Nanobody substitutions against a Paracoccus Rap1a immunity protein

Target, a Rap1a immunity protein domain-containing protein: MPRFSLCLALALALATPATAQVTEEDVCEVAGDLMHIAVTQREGGATQRQAARYIAAGIGEAASNQSGSRADRQHVANLLGGMATTLLRIAYSLDLDPRIDNAQVAARTVYAMCLKGEL

Starting nanobody (numbered sequentially): QVQLVESGGGLVQAGGSLRLSCAASGFTIGNSLMRWYRQAPGKEREWVAAIYGSTGSTYYADSVKGRFTISRDNAKNTVYLQMNSLKPEDTAVYYCNVIVSLPGGLGGNYWGQGTQVTVSA

This is the structural model for those sequences.
């Protein structure tokens, strides 16, 4: 269930030392989770601007709850914000199918594209 | 807290009509994607109808097209499923589903507890 994934992804990123412990799979999982959140906001009737505000606020809240220096927490929040902006643009350009779980499908697609280096 | 409560189910003879209601609380349905699903005993849950967006576009499964109508009343924060020309194969528990957008990037998929529809021959 990805509805807690934004907070989990931030916790994993912020809990990792400033070493190369973050894998490509971890980054791509975060991208998939952000896409899931983005499509969910769209299907919930939010405009792209509203969704951006909601997601930015969620990123900020998660970062404020993490340990580590303020500079490190802000750096990670900025990275997630940049990814979210890109993924929101994509999410709001999709052709949605009201019969399926669009958020899950889009998240899986973004994850797969990310692993192939095509994102 | 987001909550959906279905009502309007019951026992009806084939050829009859029922109107299901899904009353929403804890959010404003507005332009949200709202759907009806149904599940007959021993079968997988299947999609029935959807209403979405500012234009209120509607969508239907082939098995119900022309007989069922989904609608919404934003003033009552309620979605309806008008079911006409009911057949025994329409017998199922009917579930309301909504996708909700909430502050902080929260929200998601929400379901009601369902309402039983039984269509007798």
């Amino acid at each position: 269930m990805p509805r807690f994934s934004l907070c989990l992804a931030l916790a994993l990123a912020l809990a990792t030392p400033a070493t190369a412990q973050v894998t490509e799979e971890d980054v791509c999982e975060v991208a998939g989770d952000l896409m899931h959140i983005a499509v969910t906001q769209r299907e919930g009737g939010a405009t792209q601007r509203q969704a951006a505000r909601y997601i930015a606020a969620g990123i900020g809240e998660a970062a404020s709850n993490q340990s580590g220096s303020r500079a490190d927490r802000q750096h990670v929040a900025n990275l997630l914000g940049g990814m979210a902006t890109t993924l929101l643009r994509i999410a709001y350009s999709l052709d949605l199918d009201p019969r399926i779980d669009n958020a899950q499908v889009a998240a899986r697609t973004v994850y797969a594209m990310c692993l192939k280096g095509e994102l | 807290q987001v909550q959906l409560v279905e009502s309007g189910g019951g026992l009806v003879q084939a050829g009859g009509s029922l109107r299901l209601s899904c009353a929403a609380s804890g959010f404003t349905i507005g332009n949200s994607l709202m759907r009806w699903y149904r599940q007959a005993p021993g079968k997988e849950r299947e999609w029935v109808a959807a209403i979405y967006g500012s234009t209120g576009s509607t969508y239907y499964a082939d098995s119900v097209k022309g007989r069922f109508t989904i609608s919404r009343d934003n003033a009552k924060n309620t979605v309806y499923l008008q079911m006409n020309s009911l057949k025994p194969e329409d017998t199922a528990v009917y579930y309301c589903n909504v996708i909700v957008s909430l502050p902080g990037g929260l929200g998601g998929n929400y379901w009601g507890q369902g309402t039983q529809v039984t269509v007798s021959a």

All structures and binding outcomes here were predicted by computation, and none was measured.

1. With N31→R/S101→P/G105→Y introduced, the binder's predicted affinity fell sharply. In CDR1, R31 gained a hydrogen bond to the backbone of target G45. In CDR3, however, P101 lacked the hydroxyl that had bonded to target Q41, and Y105 packed against target F4 instead of pairing with the Y54 backbone. Binder L106 also lost its backbone bond to target Q41, suggesting that the bulkier, stiffer loop fitted poorly.

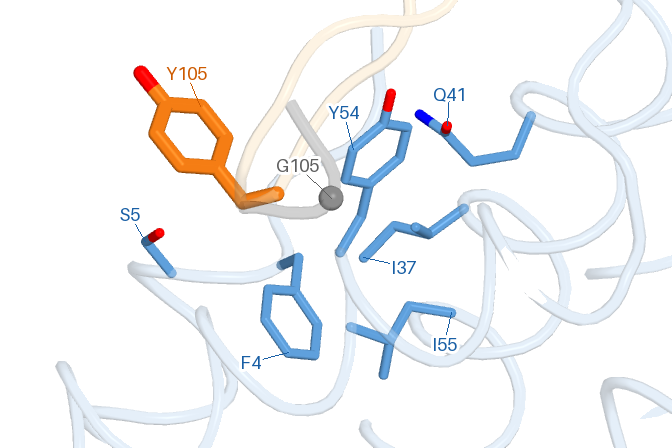
G105→Y near target F4, Q41 and Y54, with the old side chain gray, the new one orange and target residues blue. These views use one predicted model apiece and draw its polar contacts as dashes; only those that persist from model to model count as bonds in the text.

2. When introduced into the starting binder, R35→W/L102→W greatly impaired predicted binding, leaving no reliable pose. Binder R35 had hydrogen-bonded to the backbone of target P98 and I100, which a rigid indole probably could not reproduce. Binder L102 had only grazed the target.

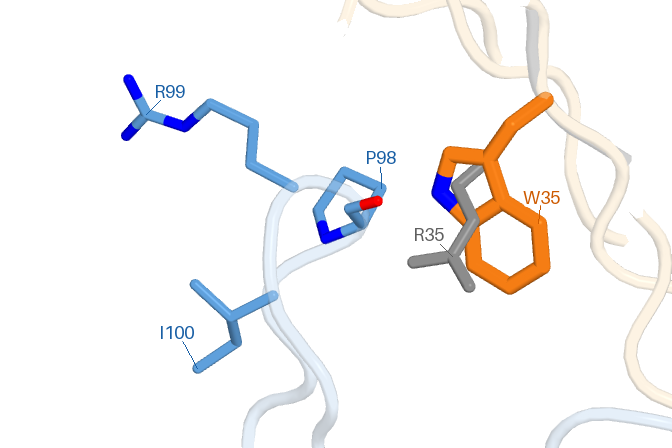
R35→W, laid onto the earlier pose, near target P98, R99 and I100.

3. For S101→A/L102→G/P103→D, the computed binding outlook was positive, and this mutant became the best design so far. Binder A101 gave up the hydrogen bond to target Q41 but packed against Q41, G44 and A46, while the G102 backbone bonded to Q41 instead. D103 made no steady contact, and binder L106 gained packing on target I37. A more flexible CDR3 may have settled better against the helix, outweighing hydrogen bonds lost by binder S32 and Y52.

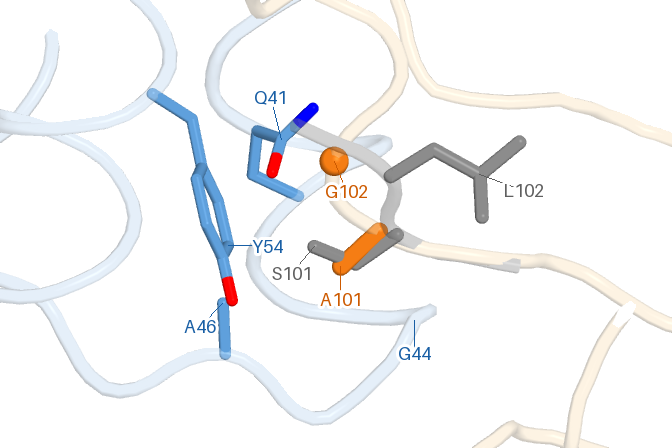
S101→A/L102→G near target Q41, G44, A46 and Y54.

4. With N31→T/S32→Y/L33→F introduced, predicted affinity dropped steeply and no dependable pose emerged. Binder N31 had rested on target G45, and L33 had paired backbones with target E43. Aromatic rings may have been too large for such a close approach by CDR1.

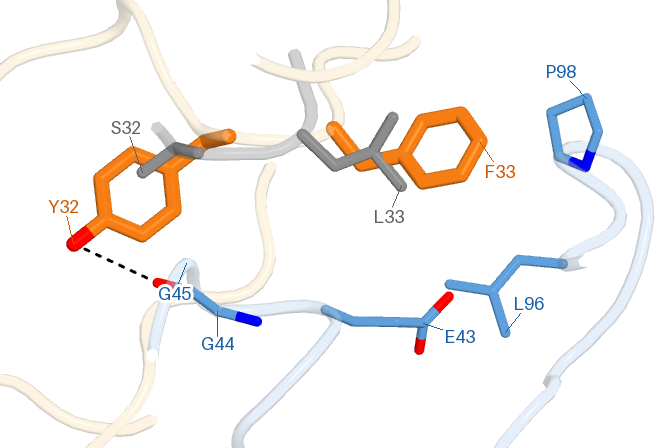
S32→Y/L33→F near target E43, G44, G45 and P98.

5. When introduced, S54→I/A101→S/L106→G severely weakened modelled binding and shifted the pose. Binder position 54 made no steady contact before or after. S101 did not regain its bond to target Q41 and lost the packing on A46, while G106 had no side chain to cover target I37. Binder G105 also lost its backbone bonds, so CDR3 appeared to have loosened.

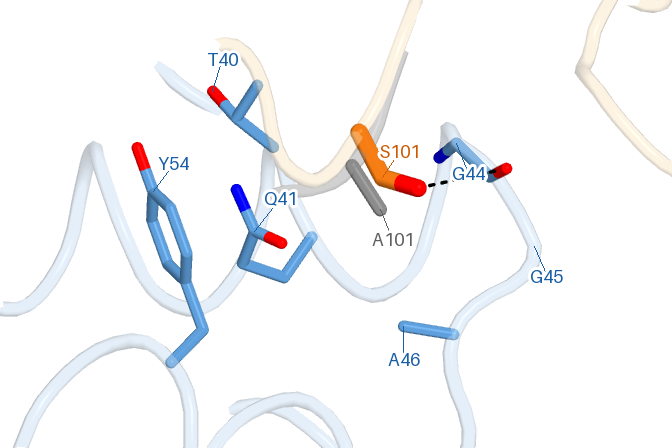
A101→S near target Q41, G44 and A46.

6. The predicted outlook for L33→D/L106→M/G108→I was strongly negative, with no credible pose. Aspartate at binder position 33 put a negative charge where leucine had packed on target E43, a plausible source of repulsion. The loss of the leucine lying on target I37, or the added bulk at binder position 108, could also have contributed.

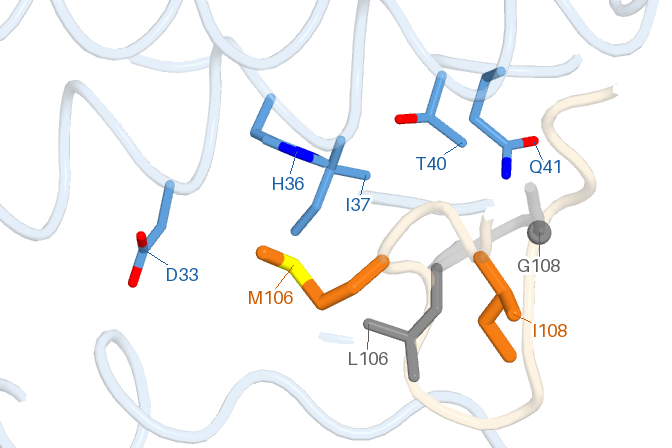
L106→M/G108→I near target D33, H36, I37 and T40.

7. With L33→M/G108→K introduced, predicted affinity rose, and the mutant was carried forward as the best design so far. Binder M33 kept the backbone bond and packing with target E43 and also reached P98, perhaps because methionine is longer and more flexible. K108 made no steady contact. The pose shifted, giving binder R35 a salt bridge to target E43 and framework W47 a hydrogen bond to the target P98 backbone. Neither substitution was tested alone.

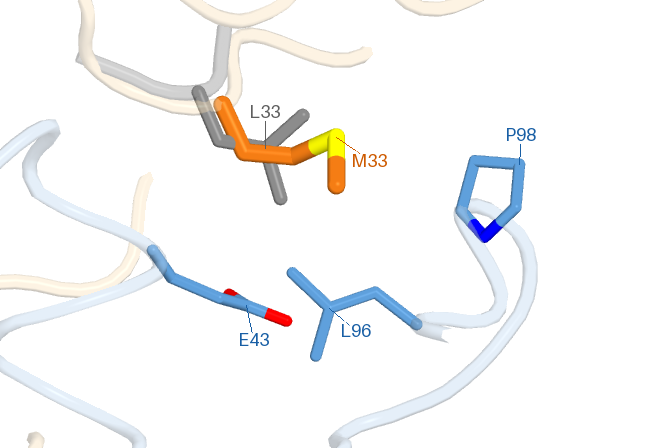
L33→M near target E43, L96 and P98.

8. When introduced, G104→A/G107→A greatly reduced expected binding. Binder A104 touched target P2, while A107 merely packed on target T40, where glycine had made backbone hydrogen bonds to H36 and T40. Binder L106 also lost contact with target D33. Even a methyl group may have prevented the loop from lying close along this helix.

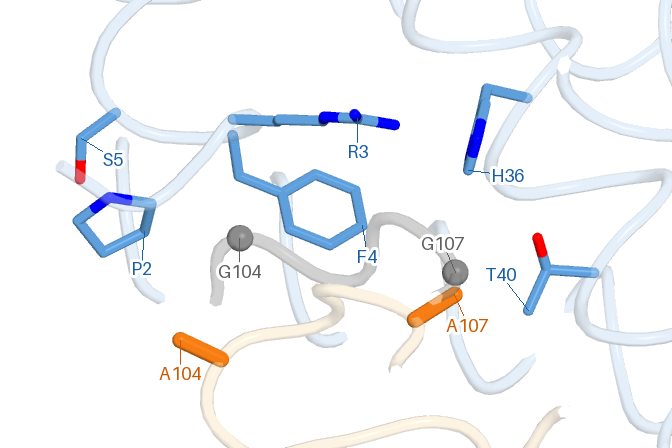
G104→A/G107→A near target P2, H36 and T40.

9. For N31→V/S57→Y/L106→G, the computed outlook was very poor, and the binder found no reliable placement. Binder N31 and S57 had made little or no contact, whereas L106 had packed against target D33, H36 and I37. Removing that side chain was the likeliest cause, though it was not isolated.

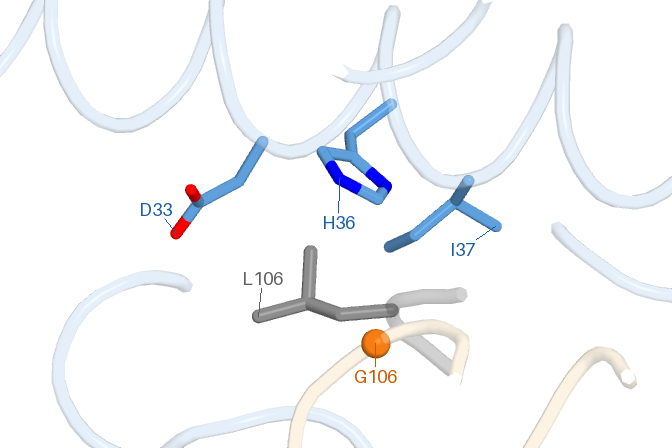
L106→G, laid onto the earlier pose, near target D33, H36 and I37.

10. With S32→Y/R35→K/Y52→E introduced, modelled affinity fell heavily and no trustworthy pose remained. All three binder positions had made hydrogen bonds: S32 to target G44, R35 to the P98 and I100 backbone, and Y52 to the R42 backbone. Glutamate also replaced a ring that had packed on target E43 and L96, probably bringing like charges together.

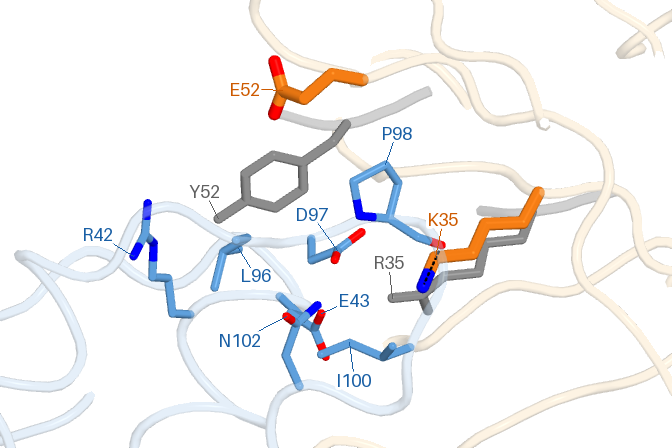
R35→K/Y52→E near target R42, E43, L96, P98 and I100.

11. When introduced, S32→A/L106→E impaired predicted binding. Binder A32 still packed on target G44 but had no hydroxyl to bond with its backbone. E106 left target D33, H36 and I37 for R3, and neighbouring binder G107 lost its backbone bonds. A carboxylate was presumably ill suited to a partly hydrophobic patch beside an aspartate.

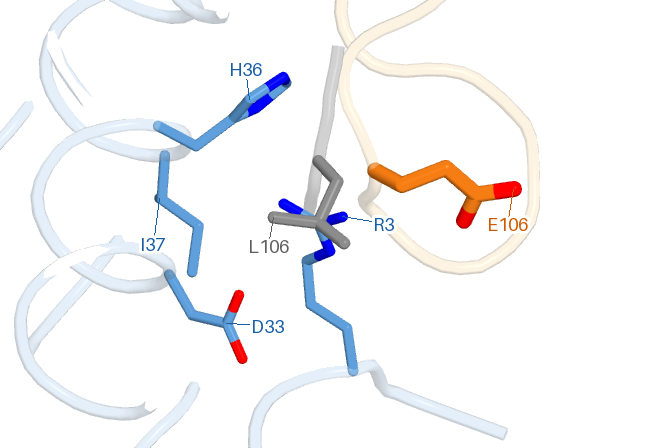
L106→E near target R3, D33, H36 and I37.

12. The predicted outlook for N31→K/M33→L/G105→Y was strongly unfavorable. Binder L33 kept its contacts with target E43 but no longer reached P98, and K31 and Y105 only brushed the surface. The pose moved, with binder S32, I99 and L106 losing packing on target G44, D101 and D33, respectively. As in mutant 1, a tyrosine at binder position 105 may have displaced CDR3.

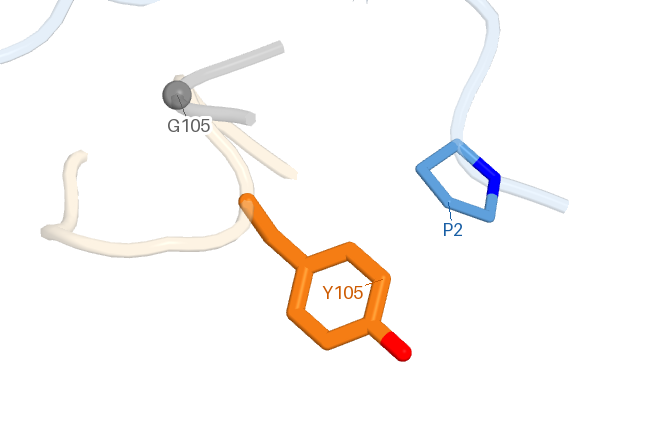
G105→Y near target P2, with the old binder laid onto the new pose.

13. With M33→L/A101→G/G102→F introduced, expected affinity dropped sharply, without a dependable pose. Binder M33 had packed on target P98, but leucine had supported a pose in earlier designs, and positions 101 and 102 had made little contact. The contacts therefore did not explain the result well, and altered loop shape was only a possibility.

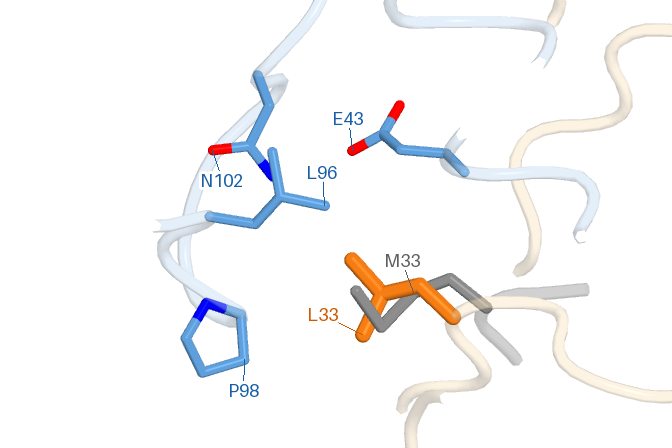
M33→L near target E43, L96 and P98.

14. When introduced, M33→L/L106→G severely impaired computed binding, again leaving no credible pose. The mutant gave up the methionine that reached target P98 and the leucine that covered target D33, H36 and I37. Every mutant with G106 had fared much worse, consistent with a need for bulk there, although other substitutions always accompanied it.

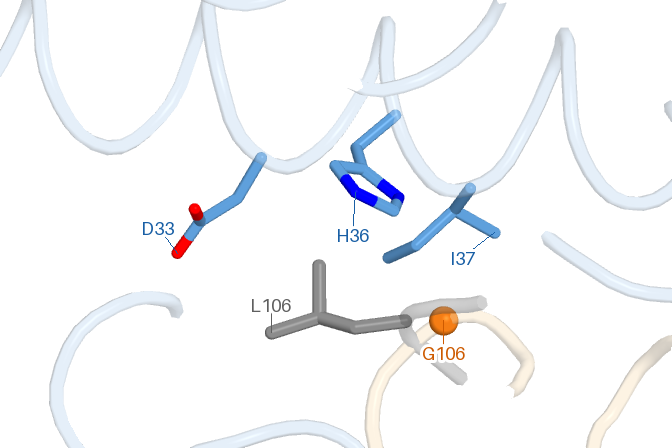
L106→G, laid onto the earlier pose, beside target D33, H36 and I37.

15. For R35→K/I99→R, the modelled outlook was strongly negative. Binder R99 formed salt bridges with target E43 and D101, but K35 lost the bridge to E43 and the bond to the I100 backbone. Binder W47 and N109 also lost hydrogen bonds. Lysine's single amine probably could not span as many partners as arginine's guanidinium group, and the new salt bridges did not compensate.

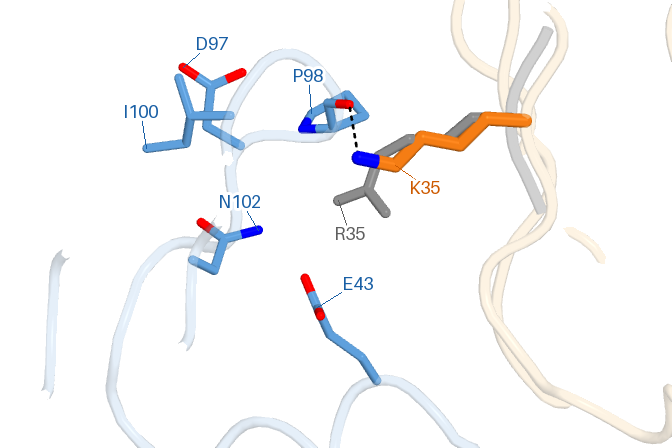
R35→K near target E43, P98 and I100.

16. With I99→V/V100→L/L106→F introduced, predicted affinity held about steady, and mutant 7 remained the best design so far. Binder F106 covered target D33, H36 and I37 as leucine had, suggesting room for a ring. The shorter V99 lost its packing on target D101, and L100 made only glancing contact. Small gains and losses elsewhere appeared to cancel.

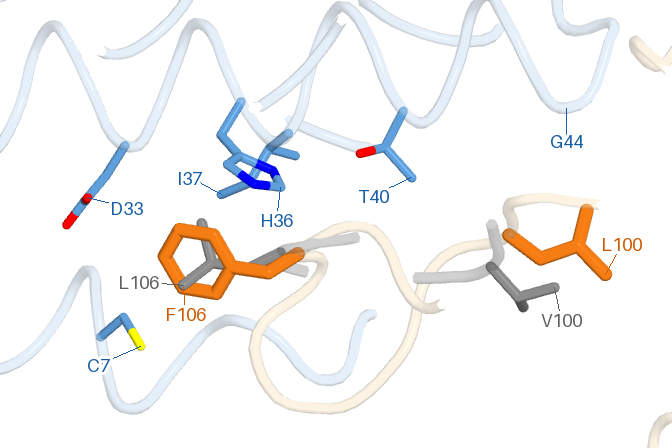
V100→L/L106→F near target D33, H36, I37 and T40.

17. When introduced, I99→H/G104→E/L106→F weakened predicted binding. Binder H99 traded packing on target D101 for a hydrogen bond to E43 and contact with A103, while binder M33 stopped packing on E43. E104 touched target R3. Because F106 kept the same contacts as in mutant 16, H99 or E104 seemed the likelier cause.

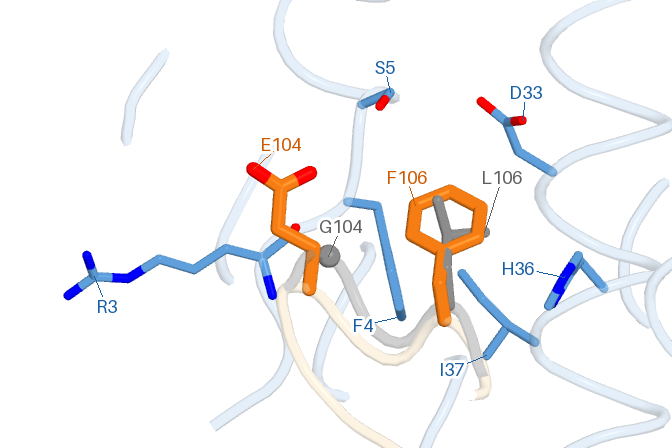
G104→E/L106→F near target R3, D33, H36 and I37.

The best design overall was mutant 7, which carried L33→M/S101→A/L102→G/P103→D/G108→K. It had a confidently modelled interface and was predicted to bind far better than the starting nanobody.

Final sequence: QVQLVESGGGLVQAGGSLRLSCAASGFTIGNSMMRWYRQAPGKEREWVAAIYGSTGSTYYADSVKGRFTISRDNAKNTVYLQMNSLKPEDTAVYYCNVIVAGDGGLGKNYWGQGTQVTVSA

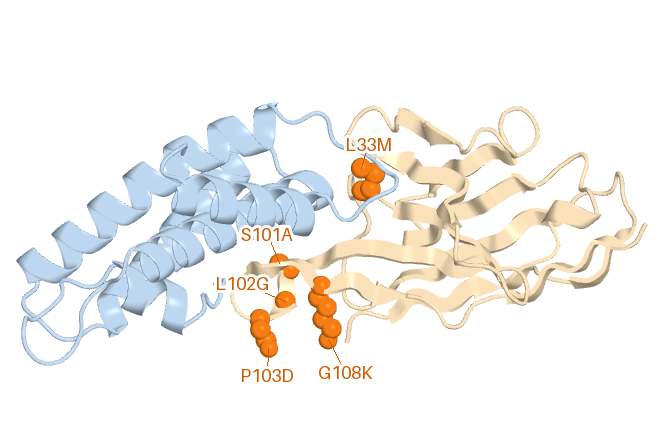
The final complex, with the target pale blue, the binder pale orange and side chains that differ from the start as orange spheres.

The predictions favored a binder that engaged both the target's D33–G44 helix and its L96–D101 loop. Between them, the preferred residues were arginine at binder position 35, linking target E43 to the P98 and I100 backbone, and methionine at 33, packing on target E43 and P98. Binder S32 supplied a small hydrogen-bond donor for target G44, and Y52 a ring against target R42, E43 and L96. Binder Y37, W47 and Y59 met target P98 or R99, while I99 and N109 met target D101.

Along the helix, the predictions favored leucine, or possibly phenylalanine, at binder position 106 against target D33, H36 and I37. They also favored a small residue at 101 and glycines at 102, 104, 105 and 107. They disfavored mutants that replaced binder R35, put rings at 32 or 33, placed acids at 33, 52 or 106, removed the side chain at 106, or enlarged those glycines. Because substitutions always came in groups, each single-position preference remained an inference.